Interviewer: The target is a DNA transposition protein from Bilophila: MSDARLPRNARDIIDRLGPAVTLRLIRALGGTTIPVPMRLTPVGEARYRRLCDMIGEDTAKALCREYAGTNLYIPTCRQAAADERDAALIRDRDAMARAGLSEREIVTGLALKYHLSDRHVWRVLHRVPEEKTSLFPLQRQGRLL

The starting minibinder is: MNADDVDVDKMSDEEFDDFTERALSDPELQRALRKAVRKTKPGSRKAALLQLALAIIAAAANQ

Predicted starting complex, target first:
């Protein structure tokens, strides 16, 4: 539940392949699903060679070592970055509220800090986890400000 | 490299890619990364990649 906003594949990829390989993979193939070859047949080896051309041999070797035979979704660069930015923004909101700032002061300060519009900040701060509160489709029509 | 001397807008794509990869494990470059994010135009490719590097650093630090 708490992990719904951070793709499980991104964290799993970091854990298995490390941060550098993960950065290269998302930079090169973010937003795609990769059928990772098992390299047991000439077809599988040909697929591996094409993967090397796309992401470099070191990255392709690591990917096949850990994910052979799977279809791996590679999260987008923008989605992963937006999720982390939004999480940081919420943590800052909580700290500013503990410091006694008003909601208007918080929204203005966060908009300046993160180079977002006030409306965007408001949407992030009042976002309700869709899985927990989306029992009624009409809530989407009431939209965040 | 001194964090105050970094200007990502003047980097080639190759220099930028190297910078973000090296920053994943170098605290001084991580400071430079955080400063560069504040200077980079929101929504640009470089801004997205800088934020991604920060997200990976944060995720890796919890391991």
């Amino acid at each position: 539940m708490s992990d719904a906003r951070l793709p499980r594949n991104a964290r799993d990829i970091i854990d298995r392949l490390g941060p550098a390989v993960t950065l290269r993979l998302i930079r090169a193939l973010g937003g795609t699903t990769i059928p990772v070859p098992m390299r047991l047949t000439p077809v599988g080896e040909a697929r591996y060679r094409r993967l090397c051309d796309m992401i470099g041999e070191d990255t392709a070797k690591a990917l096949c070592r850990e994910y052979a035979g799977t279809n791996l979704y590679i999260p987008t660069c923008r989605q992963a970055a937006a999720d982390e930015r939004d999480a940081a923004l919420i943590r800052d909101r909580d700290a500013m509220a503990r410091a006694g700032l008003s909601e208007r002061e918080i929204v203005t300060g966060l908009a300046l800090k993160y180079h977002l519009s006030d409306r965007h900040v408001w949407r992030v701060l009042h976002r309700v986890p869709e899985e927990k509160t989306s029992l009624f489709p009409l809530q989407r029509q009431g939209r965040l400000l | 490299m001194n964090a105050d001397d970094v200007d990502v807008d003047k980097m080639s794509d190759e220099e930028f890619d190297d910078f973000t990869e090296r920053a994943l494990s170098d605290p001084e470059l991580q400071r430079a990364l955080r400063k560069a994010v504040r200077k980079t135009k929101p929504g640009s490719r470089k801004a997205a990649l800088l934020q991604l590097a920060l997200a990976i650093i944060a995720a890796a630090a919890n391991q």

Designer: All structures and binding changes here are computed predictions, not experimental observations.

Interviewer: Does R38T/G43Y damage the interface?

Designer: No, binding is predicted to hold. Binder position 38, in helix 2, has no steady target contact with either side chain, and the new loop tyrosine only grazes target R85 and H115. The starting design remains our reference, the best so far.

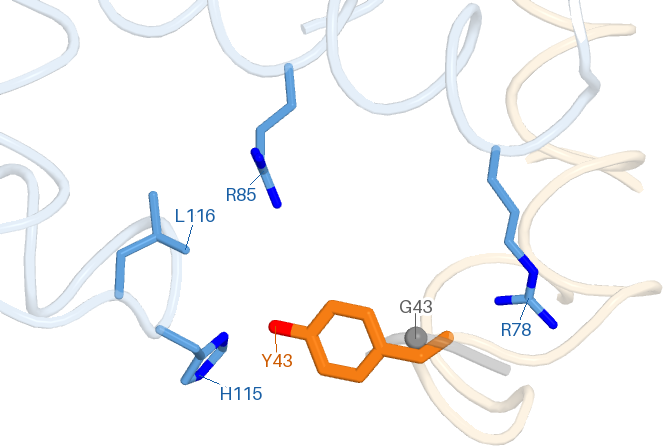
G43Y, with the old residue in gray, the new one in orange, and target R78, R85, H115 and L116 in blue. Each close-up shows one of several predicted models, with close polar atoms joined by dashes; some don't hold up in repeat predictions, and the text doesn't count them.

Interviewer: Briefly, what does Q51M do to binding?

Designer: It impairs predicted binding. Binder Q51, in helix 3, rests against target A81. Methionine hardly reaches that residue and the binder shifts, so the more hydrophobic side chain seems to fit less well.

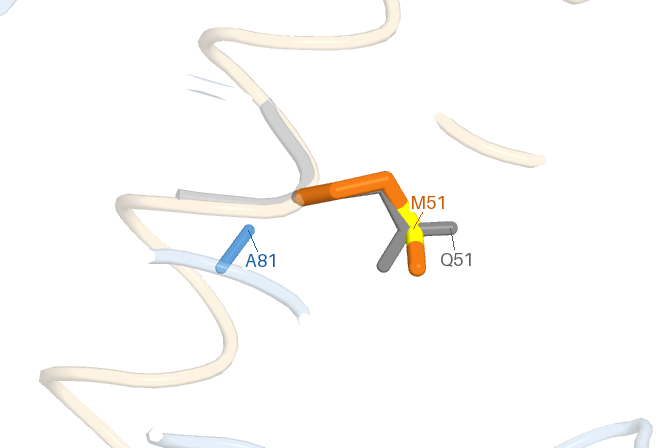
Q51M beside target A81, with the old binder laid onto the new pose.

Interviewer: Does binding get worse or better with I56W/Q63N?

Designer: Much worse, by prediction. Binder I56 nestles among target I14, P19, T22 and L23, while binder Q63 meets target D15. The candidate cannot be placed reliably. Tryptophan may be too bulky for that largely hydrophobic patch, though neither mutation is tested alone.

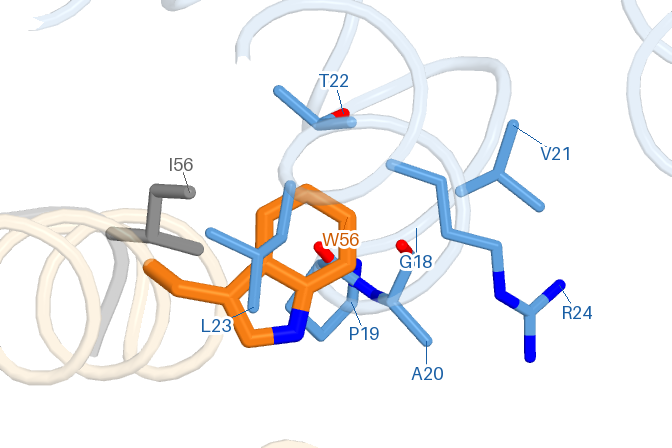
I56W laid onto the earlier pose, near target P19, A20, T22 and L23.

Interviewer: Is D17H/L24V likely to be harmful?

Designer: Yes, a large loss is expected. In helix 1, binder D17 forms a salt bridge with target R27, and binder L24 covers target P19, A20 and L23. No dependable binding arrangement emerges afterward. Removing the negative charge and shortening the hydrophobic side chain could both contribute.

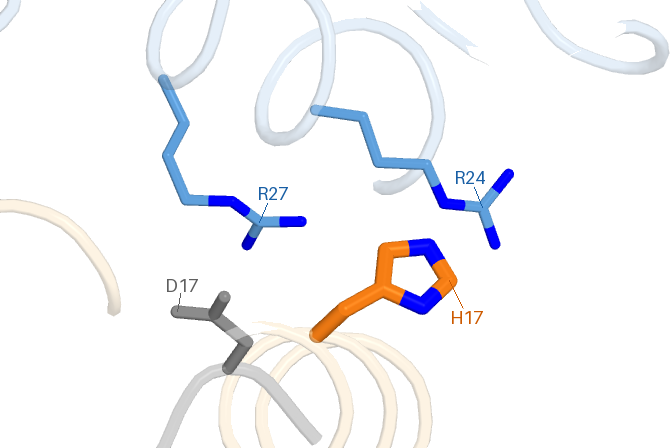
D17H laid onto the earlier pose, with target R24 and R27.

Interviewer: How does A59Y fare against the reference?

Designer: It fares far better in the predictions and becomes the reference. The binder's small alanine only brushes target I14. Tyrosine spreads across target L6, R11, I14 and D15 and hydrogen-bonds to D15. It apparently fills unused space while supplying a polar partner for the acid.

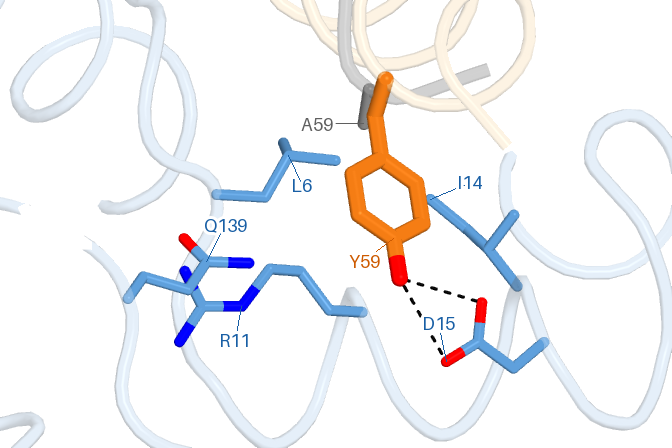
A59Y with target L6, R11, I14 and D15.

Interviewer: Is this a worse binder after R38E/N62S?

Designer: No, it is predicted to bind about the same. Neither binder position engages the target consistently, before or after, and these mutations are not kept.

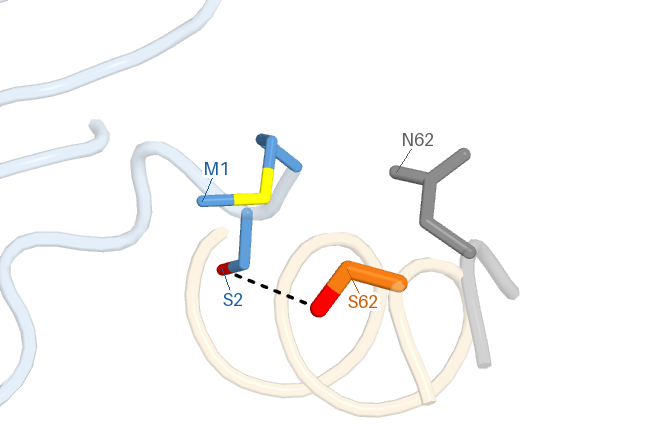
N62S near target M1 and S2.

Interviewer: Would L49I/Y59D damage the interface?

Designer: Yes, modelled binding suffers badly. Binder L49 lies against target R27 and C77 in the reference, but the candidate's placement is uncertain. Aspartate removes the tyrosine ring and would put a negative charge near target D15. That is a plausible cause, although L49I may share the blame.

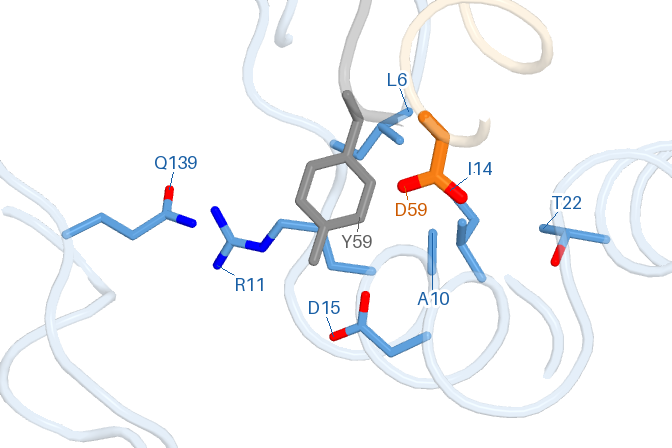
Y59D laid onto the earlier pose, with target L6, R11, I14 and D15.

Interviewer: In short, how does L24Y/Q51K affect binding?

Designer: It sharply impairs predicted binding. Binder Y24 loses leucine's hold on target P19, A20 and L23, and binder K51 scarcely meets target A81. Binder E21 also loses its packing against target R24 and its salt bridge to R27. Helix 1 appears to loosen, despite a new contact between binder A48 and target C77.

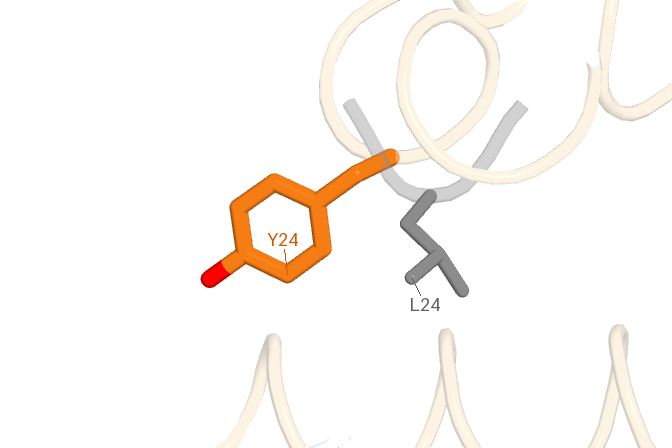
L24Y, with the old binder laid onto the new pose and no target residue close enough to draw.

Interviewer: Is binding worse or better with Q51R/A55M?

Designer: Most likely neither, the predictions say. Binder R51 keeps target A81 and adds R85. Binder A55 contacts target L6, and methionine extends that to R5, A80 and E84. The wider contact brings no evident advantage, so the reference stays.

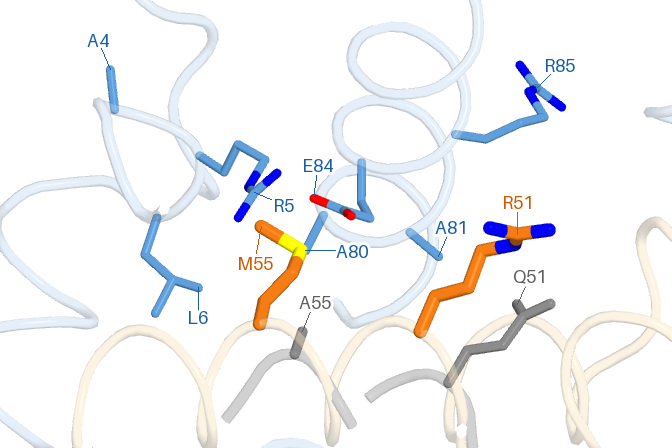
Q51R/A55M with target R5, L6, A80, A81, E84 and R85.

Interviewer: Is L49Y/A55G likely to hurt?

Designer: No, it is expected to be neutral. Binder Y49 retains target R27 and C77 and adds L23, while binder G55 only skims target L6 and E84. A gain may offset a loss, or both may matter little. Neither is carried forward.

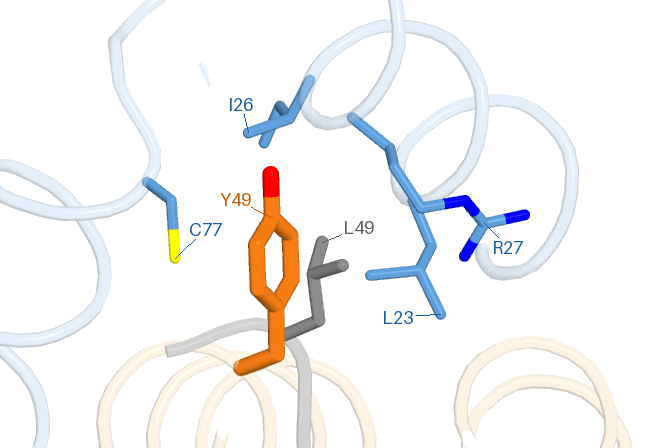
L49Y with target L23, I26, R27 and C77.

Interviewer: How does Y59I compare with the reference?

Designer: Its computed binding is far worse. Isoleucine still meets target R11 and I14, but gives up L6 and D15, including the hydrogen bond, and the binder moves. This suggests that binder position 59 needs reach and a polar tip, beyond hydrophobic contact alone.

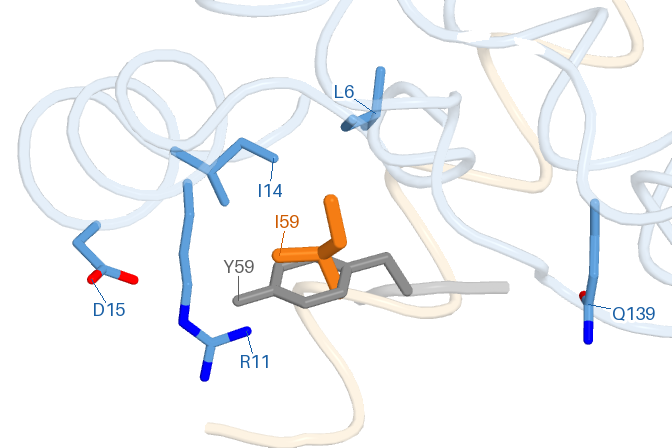
Y59I with target L6, R11, I14 and D15.

Interviewer: Does S25E make it a worse binder?

Designer: Yes, it is predicted to bind worse. Binder position 25 has no lasting target contact either way, so the effect looks indirect. Binder E21 and L24 lose some of their contacts, while binder D13 and D17 gain salt bridges to target R27 and R24, respectively. The contacts don't reveal why helix 1 rearranges its interactions.

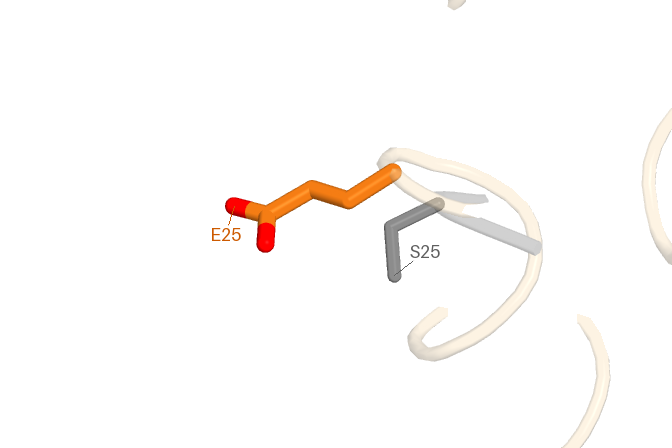
S25E, with no target residue near enough to show.

Interviewer: Can you tell me whether L49F/A55S damages the interface?

Designer: It does, and predicted binding suffers greatly. Binder F49 trades target R27 for L23 while keeping C77, and binder S55 adds a hydrogen bond to target E84. The pose shifts, and target R27 leaves binder D17 for binder D13 and the backbone of V8 and M11. Binder E21 also stops packing against target R24. The new polar bonds apparently fail to compensate.

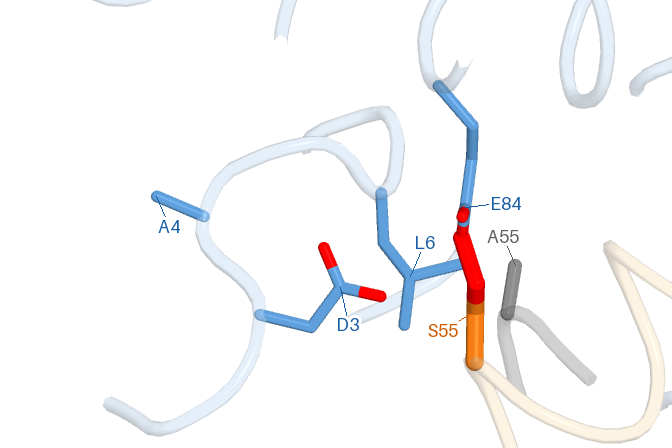
A55S with target D3, A4, L6 and E84.

Interviewer: Briefly, R45M/L52D and binding?

Designer: No clear effect is predicted, so the reference stands. Binder L52 sits against target L23, I26 and C77. In a shifted pose, aspartate meets target I26 and T76 and hydrogen-bonds to the C77 backbone, while binder L49, Q51 and Y59 lose some packing. R45M removes a positive charge near target R27, which might offset those losses.

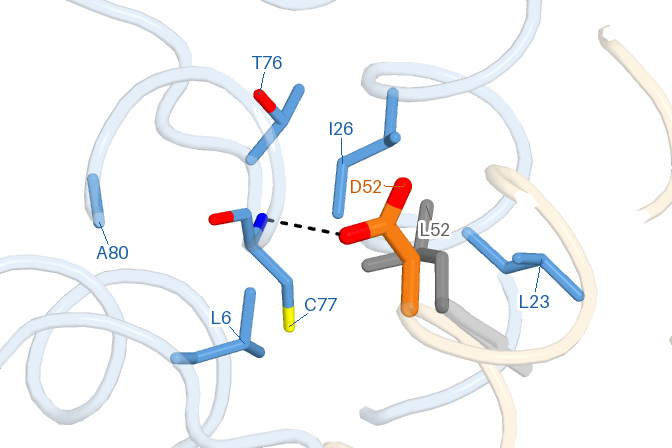
L52D with target L23, I26, T76 and C77.

Interviewer: Does T20N/E21W make binding worse or better?

Designer: Far worse, as modelled. Binder position 20 makes only glancing contact either way. Binder E21 forms salt bridges with target R24 and R27, whereas tryptophan simply leans on L23 and R24. Lost charge pairing is the likely explanation, though T20N could contribute.

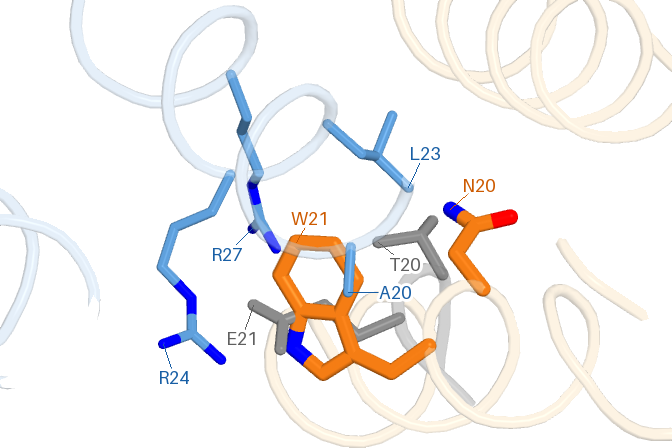
T20N/E21W with target A20, L23, R24 and R27.

Interviewer: Is Q51N likely to harm binding?

Designer: No, the prediction is neutral, and the reference is unchanged. The shorter amide only brushes target A81 and E84, while binder G43 gains a backbone hydrogen bond to target R78. Close packing against target A81 therefore seems dispensable, and its loss alone may not explain Q51M.

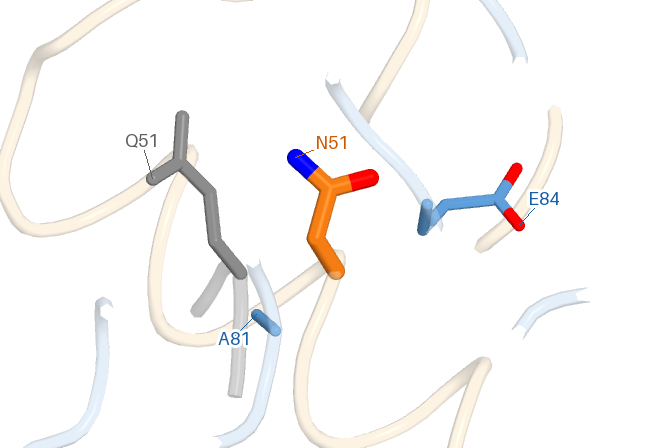
Q51N with target A81 and E84.

Interviewer: How does A48E/I56L fare?

Designer: It is predicted to fare better and becomes the reference. Binder A48 hardly reaches target C77 and A81, whereas glutamate forms a salt bridge with target R78. Binder L56 keeps target I14 and L23 and exchanges P19 for L6. Nearby contacts adjust too, with binder L54 meeting target E84. Either the charge pair or the hydrophobic repacking could be responsible.

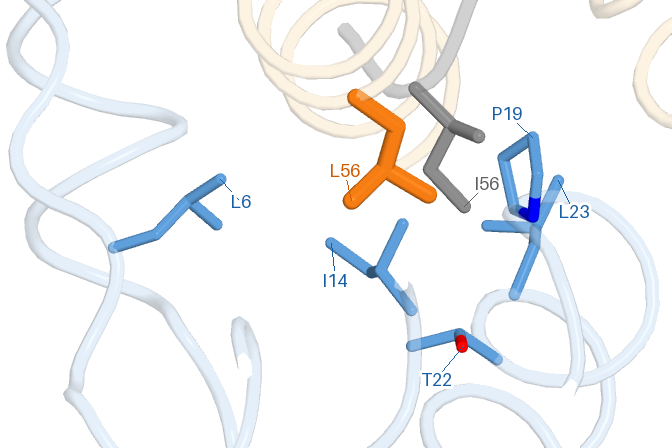
I56L with target L6, I14, P19, T22 and L23.

Interviewer: Is the binder worse after R38E/Y59R?

Designer: No, it is expected to bind better, and both mutations are kept. Binder position 38, previously unengaged, now forms a salt bridge with target K113. Binder R59 gives up tyrosine's broad packing for a salt bridge with target D15. Target R27 also gains a bridge to binder D13 and loses the one to binder E21. Matching charges plausibly helps, but the credit cannot be divided, since the neutral result with R38E/N62S comes from a different reference.

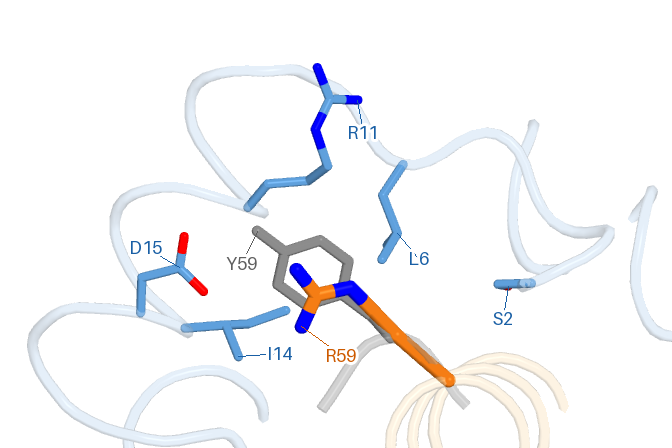
Y59R with target L6, R11, I14 and D15.

Interviewer: Which design is best overall?

Designer: The one carrying R38E/A48E/I56L/A59R relative to the start. It has a confidently modelled interface and far better predicted binding than the starting design: MNADDVDVDKMSDEEFDDFTERALSDPELQRALRKAVEKTKPGSRKAELLQLALALIARAANQ

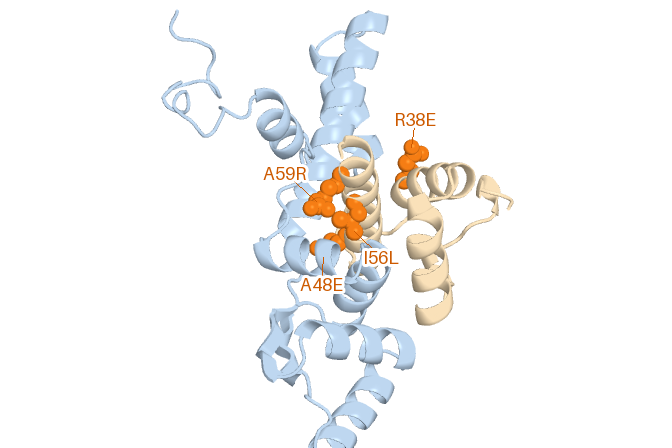
The final complex, with the target pale blue, the binder pale orange, and side chains that differ from the start as orange spheres.

Interviewer: What does this target want from a binder?

Designer: The predictions favor a hydrophobic center bordered by complementary charges. Binder L24, L49, L52 and L56 cover the surface around target P19, L23 and I26, although L52D is tolerated alongside R45M. Acidic binder D13, D17 and E21 pair with target R24 and R27, while binder E48 and E38 meet target R78 and K113, respectively.

The clearest evidence is at binder position 59, where the predictions favor a long side chain that can bond with target D15, such as tyrosine or, alongside R38E, arginine. They disfavor alanine or isoleucine there, methionine at binder position 51 and glutamate at 25. Paired mutations also suggest avoiding aspartate at 59, tryptophan at 56, valine or tyrosine at 24, the L49F/A55S combination, and removal of the acids at 17 and 21.